Tuning a minibinder against a Streptomyces toxin

The starting design is a 79-residue minibinder that rests its fourth, fifth and sixth strands against the strands and nearby loops of its target, a Streptomyces RelE/ParE family toxin from a type II toxin-antitoxin system.

Target sequence: MSFDDLWVWEYVFHAEDEISYSRLVRDEVKDIADQLVEMANLGIDPAELGEPTSGTARRHDLPCGGWFTTQSLPYSRPPLLAVVEVVPPFHPL

Starting design: GPIPVIVEPDPDDPDKISILVDGLFVEVDKDGKFYRASVKKVYGKYFLTIHDKVNDNFYVYEISEDDAKKVAAALAAIQ

Predicted structure:
């Protein structure tokens, strides 16, 4: 197995949207996304994790009350768990 | 591999462009009312993300650097 076969994650949306949420939200996304990637690297299909939305995207609730959305790109090299949206709670800290 | 993208300004509306990728045709206006599009370089590759705001659906495509530059320029021109 080459290192090119190991899943990674990253944000794929607008940079300006990345600025719009707190360090707490960013840390919670990282914690969950790291776990999703770890499970994917153990052979669990990340497209089957989280709450289904329209299409193949998956929603993951954050402890702070927000959520984020992932799209799995298994044929990218490396395979990419793309974070396509982050929605913070109404009362950002 | 990268998926080809065709992006064109609307000849009759300076605030609108069209994007055709993988059989998906969308029109993007400056307000992002129905569709939003973005490009980002990630792990040495370029990705086009299209957000269908009506159905809350996302399409993510790996695209070439040249196509990414064309899409980014077209998006900037309607802002």
């Amino acid at each position: 197995m080459s290192f090119d076969d190991l899943w990674v994650w990253e944000y794929v949306f607008h940079a300006e949207d990345e600025i719009s949420y707190s360090r707490l939200v960013r840390d919670e996304v990282k914690d969950i996304a790291d776990q999703l990637v770890e499970m994917a690297n153990l052979g669990i299909d990340p497209a089957e994790l989280g709450e289904p939305t329209s299409g193949t995207a998956r929603r993951h609730d954050l402890p702070c009350g927000g959520w984020f959305t992932t799209q799995s790109l298994p044929y990218s090299r490396p395979p990419l768990l793309a974070v396509v949206e982050v929605v913070p709670p109404f009362h950002p800290l | 591999g990268p998926i080809p993208v065709i992006v064109e300004p609307d000849p009759d509306d300076p605030d609108k462009i069209s994007i055709l990728v993988d059989g998906l045709f969308v029109e993007v206006d400056k307000d992002g009312k129905f569709y939003r599009a973005s490009v980002k370089k990630v792990y040495g590759k370029y990705f086009l993300t299209i957000h269908d705001k009506v159905n809350d659906n996302f399409y993510v495509y790996e695209i070439s650097e040249d196509d990414a530059k064309k899409v980014a320029a077209a998006l900037a021109a309607i802002q």

The binder's K40, V42 and Y43 lie along the target's V8 to V12 stretch, while its F47, F58 and V60 cover a neighboring surface that includes target L73, L80 and V84. Every structure and binding effect here is a computed guess, presumably a sensible one, and none has been measured. Each mutant is compared with the working design, the best version so far.

The first mutant, V42→S, changes a fourth-strand valine that rests against target E10 and L80. It is expected to reduce affinity. No reliable bound arrangement emerges, perhaps because a small, polar serine covers the leucine poorly.

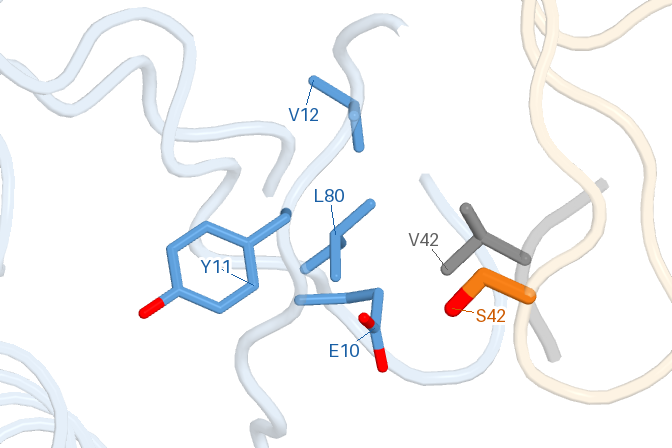
V42→S, with the old side chain gray, the new one orange, and target E10, Y11, V12 and L80 blue. The close-ups each come from a single predicted structure, whose polar contacts are dashed; a bond that most other predictions lack is treated as absent in the text.

On the sixth strand, F58→L replaces a ring lying against target T69, V84 and E85. This is predicted to be very damaging. The binder's placement becomes uncertain, suggesting that leucine cannot stand in for the broad, flat ring.

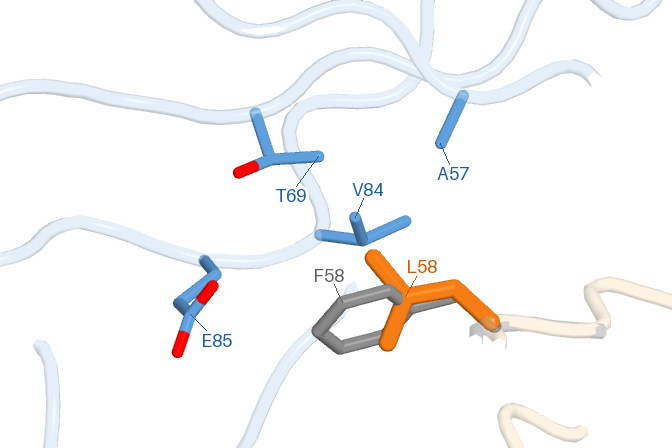
F58→L, overlaid on the earlier pose, with target A57, T69, V84 and E85.

Y43→G removes a loop tyrosine that touches target V8, P78 and L80 and hydrogen-bonds to the backbone of W9. The mutant is expected to be a much weaker binder. It has no dependable pose, probably because glycine leaves that patch bare and loosens the loop.

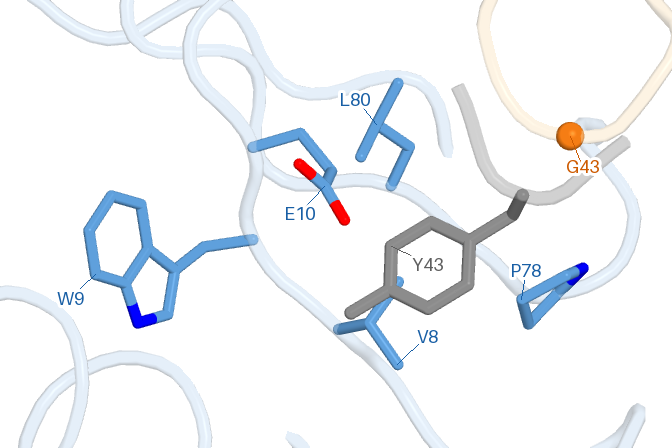
Y43→G beside target V8, W9, P78 and L80.

F58→K puts a positive charge in place of the ring beside target T69, V84 and E85. It is expected to hurt badly. Although lysine could in principle pair with the glutamate, no convincing complex appears. As with leucine, losing the aromatic surface is the likely cost.

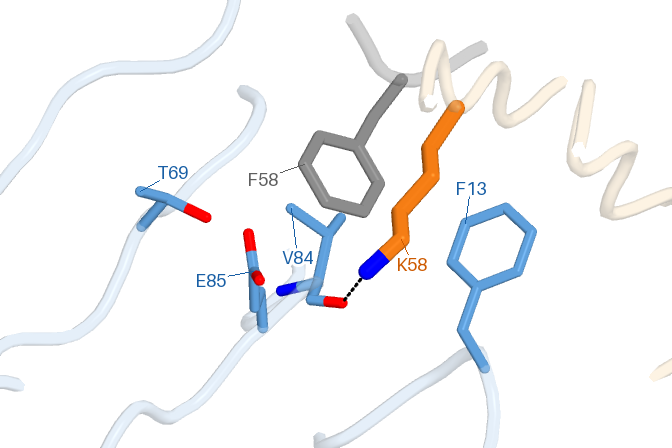
F58→K with target F13, T69, V84 and E85.

T49→W enlarges a fifth-strand threonine that hydrogen-bonds to the backbone of target V12. The change is predicted to be tolerated, with no clear gain, and is not kept. Tryptophan bonds to the backbones of target V12 and V84 and spreads over both, plus F13 and H14. Binder K40 loses its contact with target V12, which may offset the gains.

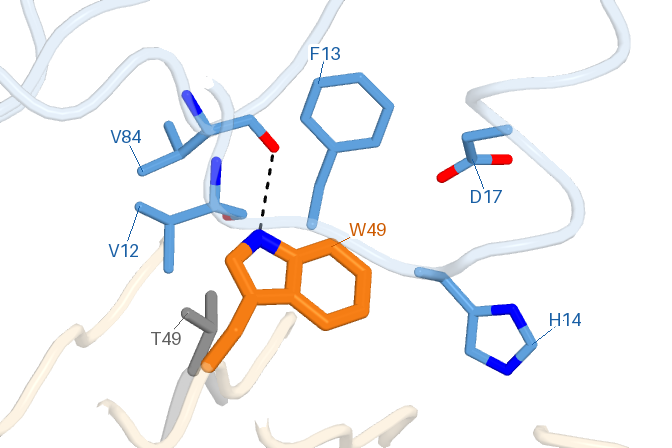
T49→W among target V12, F13, H14 and V84.

T49→M swaps the same threonine, with its backbone bond, for a flexible nonpolar chain. Predicted affinity falls sharply, and the binder cannot be placed reliably. Since tryptophan fits, size alone is an unlikely cause; methionine's lack of a side-chain hydrogen-bond donor may matter more.

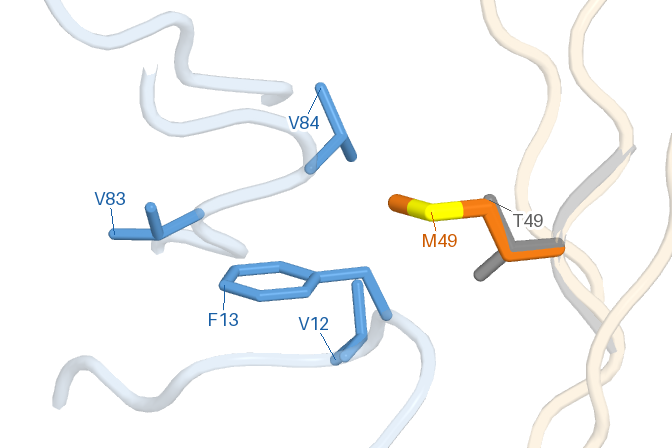
T49→M, overlaid on the earlier pose, near target V12, F13 and V84.

S18→T/F47→L/V60→I changes a serine with no steady target contact, a phenylalanine against target L73 and L80, and a valine against target Q71 and L73. Together they are expected to enhance affinity, and this becomes the working design. T18 stays off the interface, L47 only grazes target V12 and L80, and I60 keeps the valine's partners. Isoleucine may fill that spot better, but the gain belongs to the set.

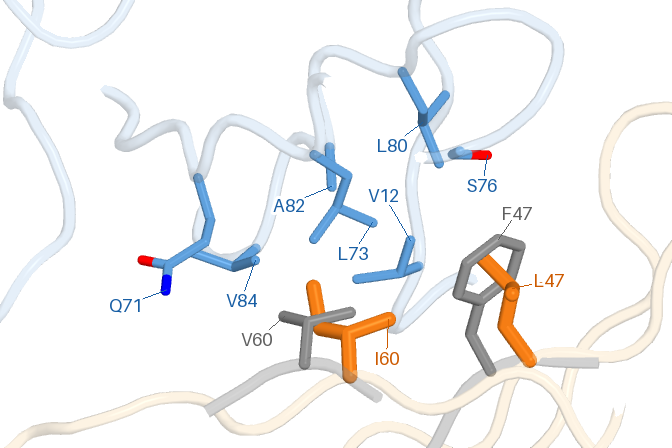
V60→I and F47→L with target V12, Q71, L73 and L80.

S38→G strips the side chain from a fourth-strand serine that now touches target F13. Affinity is expected to stay about level, and serine is retained. Glycine merely brushes that ring while binder K40 gains contact with target Y11, so the serine side chain seems to add little.

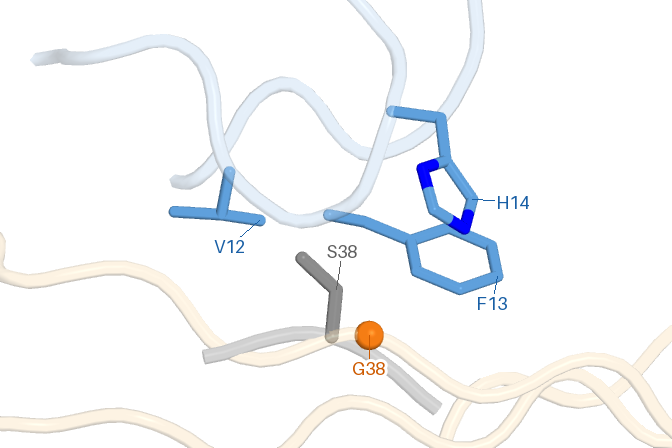
S38→G next to target V12, F13 and H14.

In I6→T/D56→N/I60→V, I6 has no lasting target contact, D56 hydrogen-bonds to target S54, and I60 meets target Q71 and L73. The combination is expected to hurt. T6 remains out of contact, N56 only skims target S54 and E85, and V60 keeps the same neighbors. The lost bond, the smaller side chain or a disturbed first strand could each contribute.

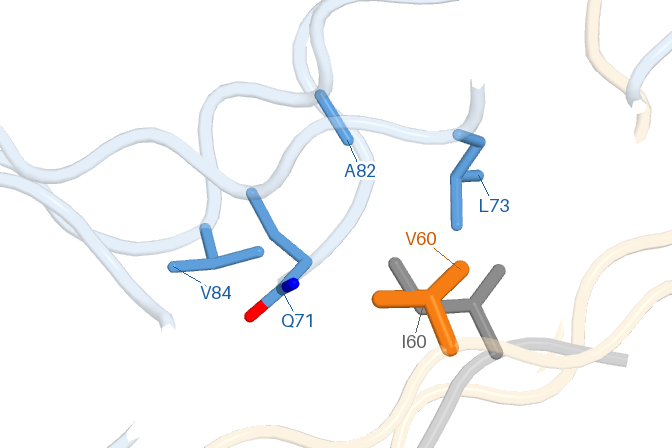
I60→V facing target Q71, L73, A82 and V84.

K45→N/T49→L/I60→V alters a lysine just reaching target R77, a threonine now against target F13, and the isoleucine on target Q71 and L73. This mutant is expected to be a weaker binder. The pose shifts: N45 hydrogen-bonds to target S76 and the R77 backbone, L49 covers target V12 through H14, and binder V60 and L47 settle on target V12. These new contacts apparently fail to make up for the old fit.

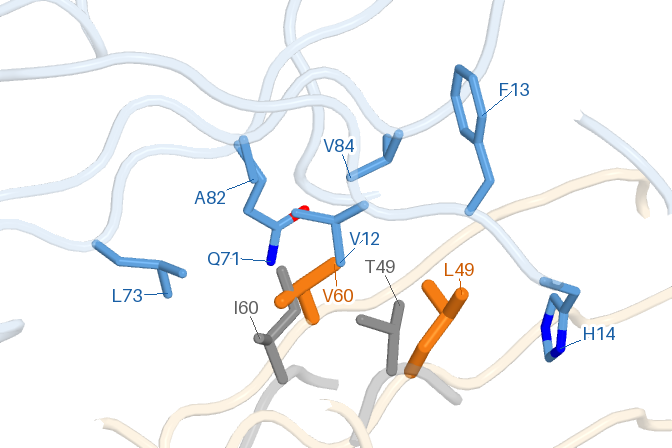
I60→V and T49→L with target V12, F13, H14, Q71 and L73.

T49→L alone replaces the threonine beside target F13. It is predicted to be damaging, although leucine again reaches target V12, F13 and H14. Like methionine, it offers no hydrogen-bond donor, which may be a drawback so near the target's backbone.

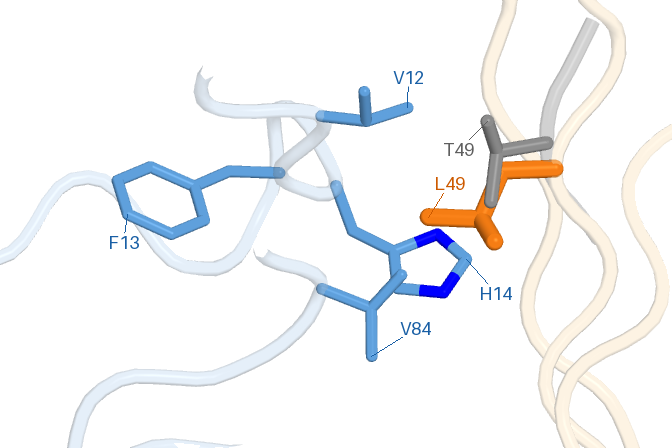
T49→L alongside target V12, F13, H14 and V84.

K40→I replaces a fourth-strand lysine that forms salt bridges with target E10 and E18, bonds to the Y11 backbone and leans on H14. The change is expected to reduce affinity greatly. Isoleucine touches target V12 and H14 but makes none of the polar links, and binder Y43 loses target L80. This acidic spot probably needs a long, positive side chain.

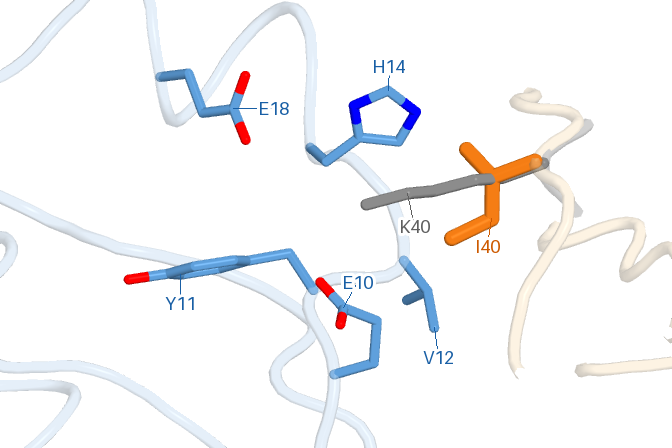
K40→I amid target E10, Y11, V12, H14 and E18.

F34→K changes a loop phenylalanine that has no consistent contact with the target. It is expected to help, and joins the working design. Lysine makes no steady contact either, so the interface does not explain the gain.

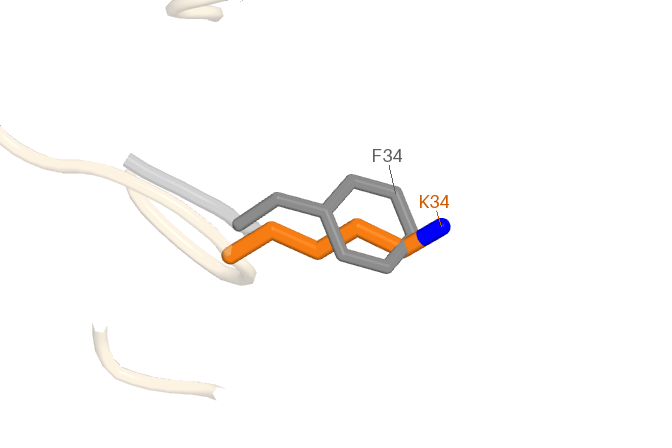
F34→K, with no target residue close enough to draw.

T49→M is tried on this updated design, where the threonine still touches target F13. Again it is predicted to be highly damaging, with no trustworthy pose. Methionine seems a poor match here in either background.

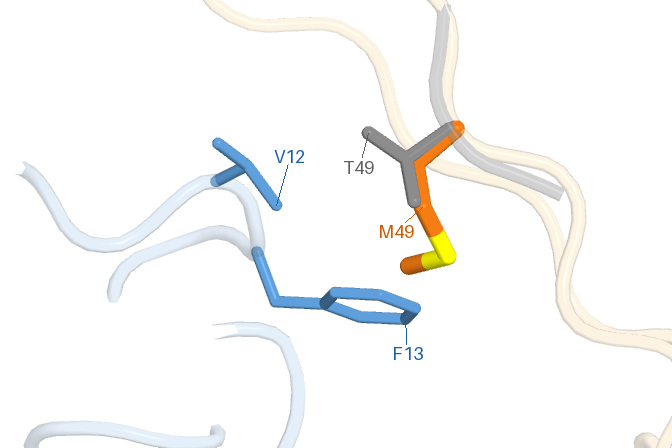
T49→M, superimposed on the earlier pose, by target V12 and F13.

V39→F/F58→L/I60→V changes a valine grazing target H14, a phenylalanine that touches target F13 and V84 and makes a backbone hydrogen bond with Q71, and the isoleucine against target Q71 and L73. A far weaker binder is expected, and its position is unresolved. F58→L was very costly alone in the starting design and may be enough to explain this, though the others could contribute.

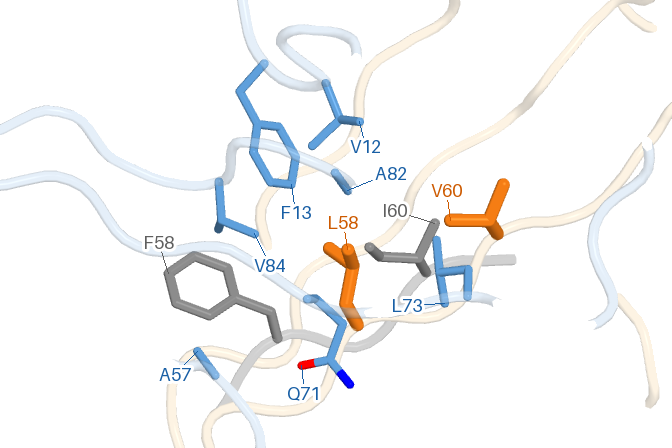
F58→L and I60→V with target F13, Q71, L73 and V84.

V54→E puts a negative charge on a loop where valine makes no stable target contact. The change is predicted to be advantageous and is kept. Glutamate also stays off the interface, so contacts offer no explanation, though a polar residue may suit the loop better.

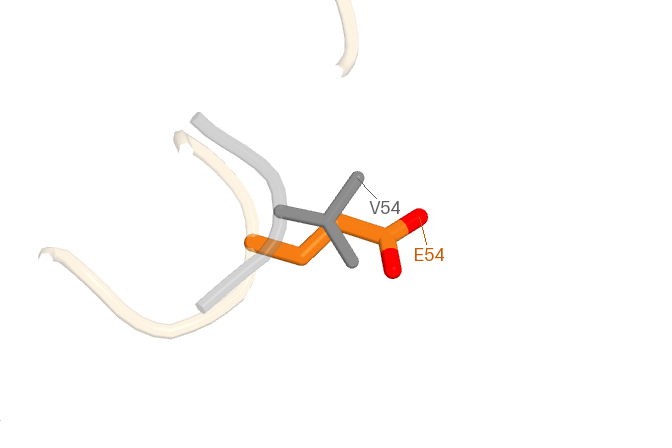
V54→E, with no target residue near enough to show.

The best design overall carries S18→T/F34→K/F47→L/V54→E/V60→I. It is expected to be a much stronger binder than the start, and its interface is modelled with confidence.

Final design: GPIPVIVEPDPDDPDKITILVDGLFVEVDKDGKKYRASVKKVYGKYLLTIHDKENDNFYIYEISEDDAKKVAAALAAIQ

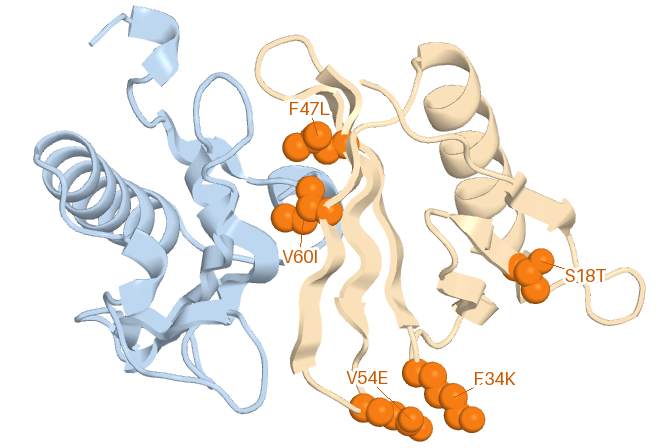
The final complex, with the target pale blue, the binder pale orange and the side chains that differ from the start as orange spheres.

Against this target, the predictions favor a binder that combines hydrogen bonds to the target's backbone from W9 to H14 with cover for the nonpolar surface beside it. They favor lysine at binder position 40 near target E10, valine at 42 against target L80, tyrosine at 43 across target V8, P78 and L80, and phenylalanine at 58 over target V84. Isoleucine at 60, on target Q71 and L73, is favored in company with binder T18 and L47, and charged residues are predicted to help in the binder's loops at 34 and 54, away from the interface.

Binder position 49 does best with a side chain that can donate a hydrogen bond, either threonine or tryptophan. The predictions argue against methionine or leucine there, and against giving up the charge at 40, the nonpolar contact at 42 or the rings at 43 and 58.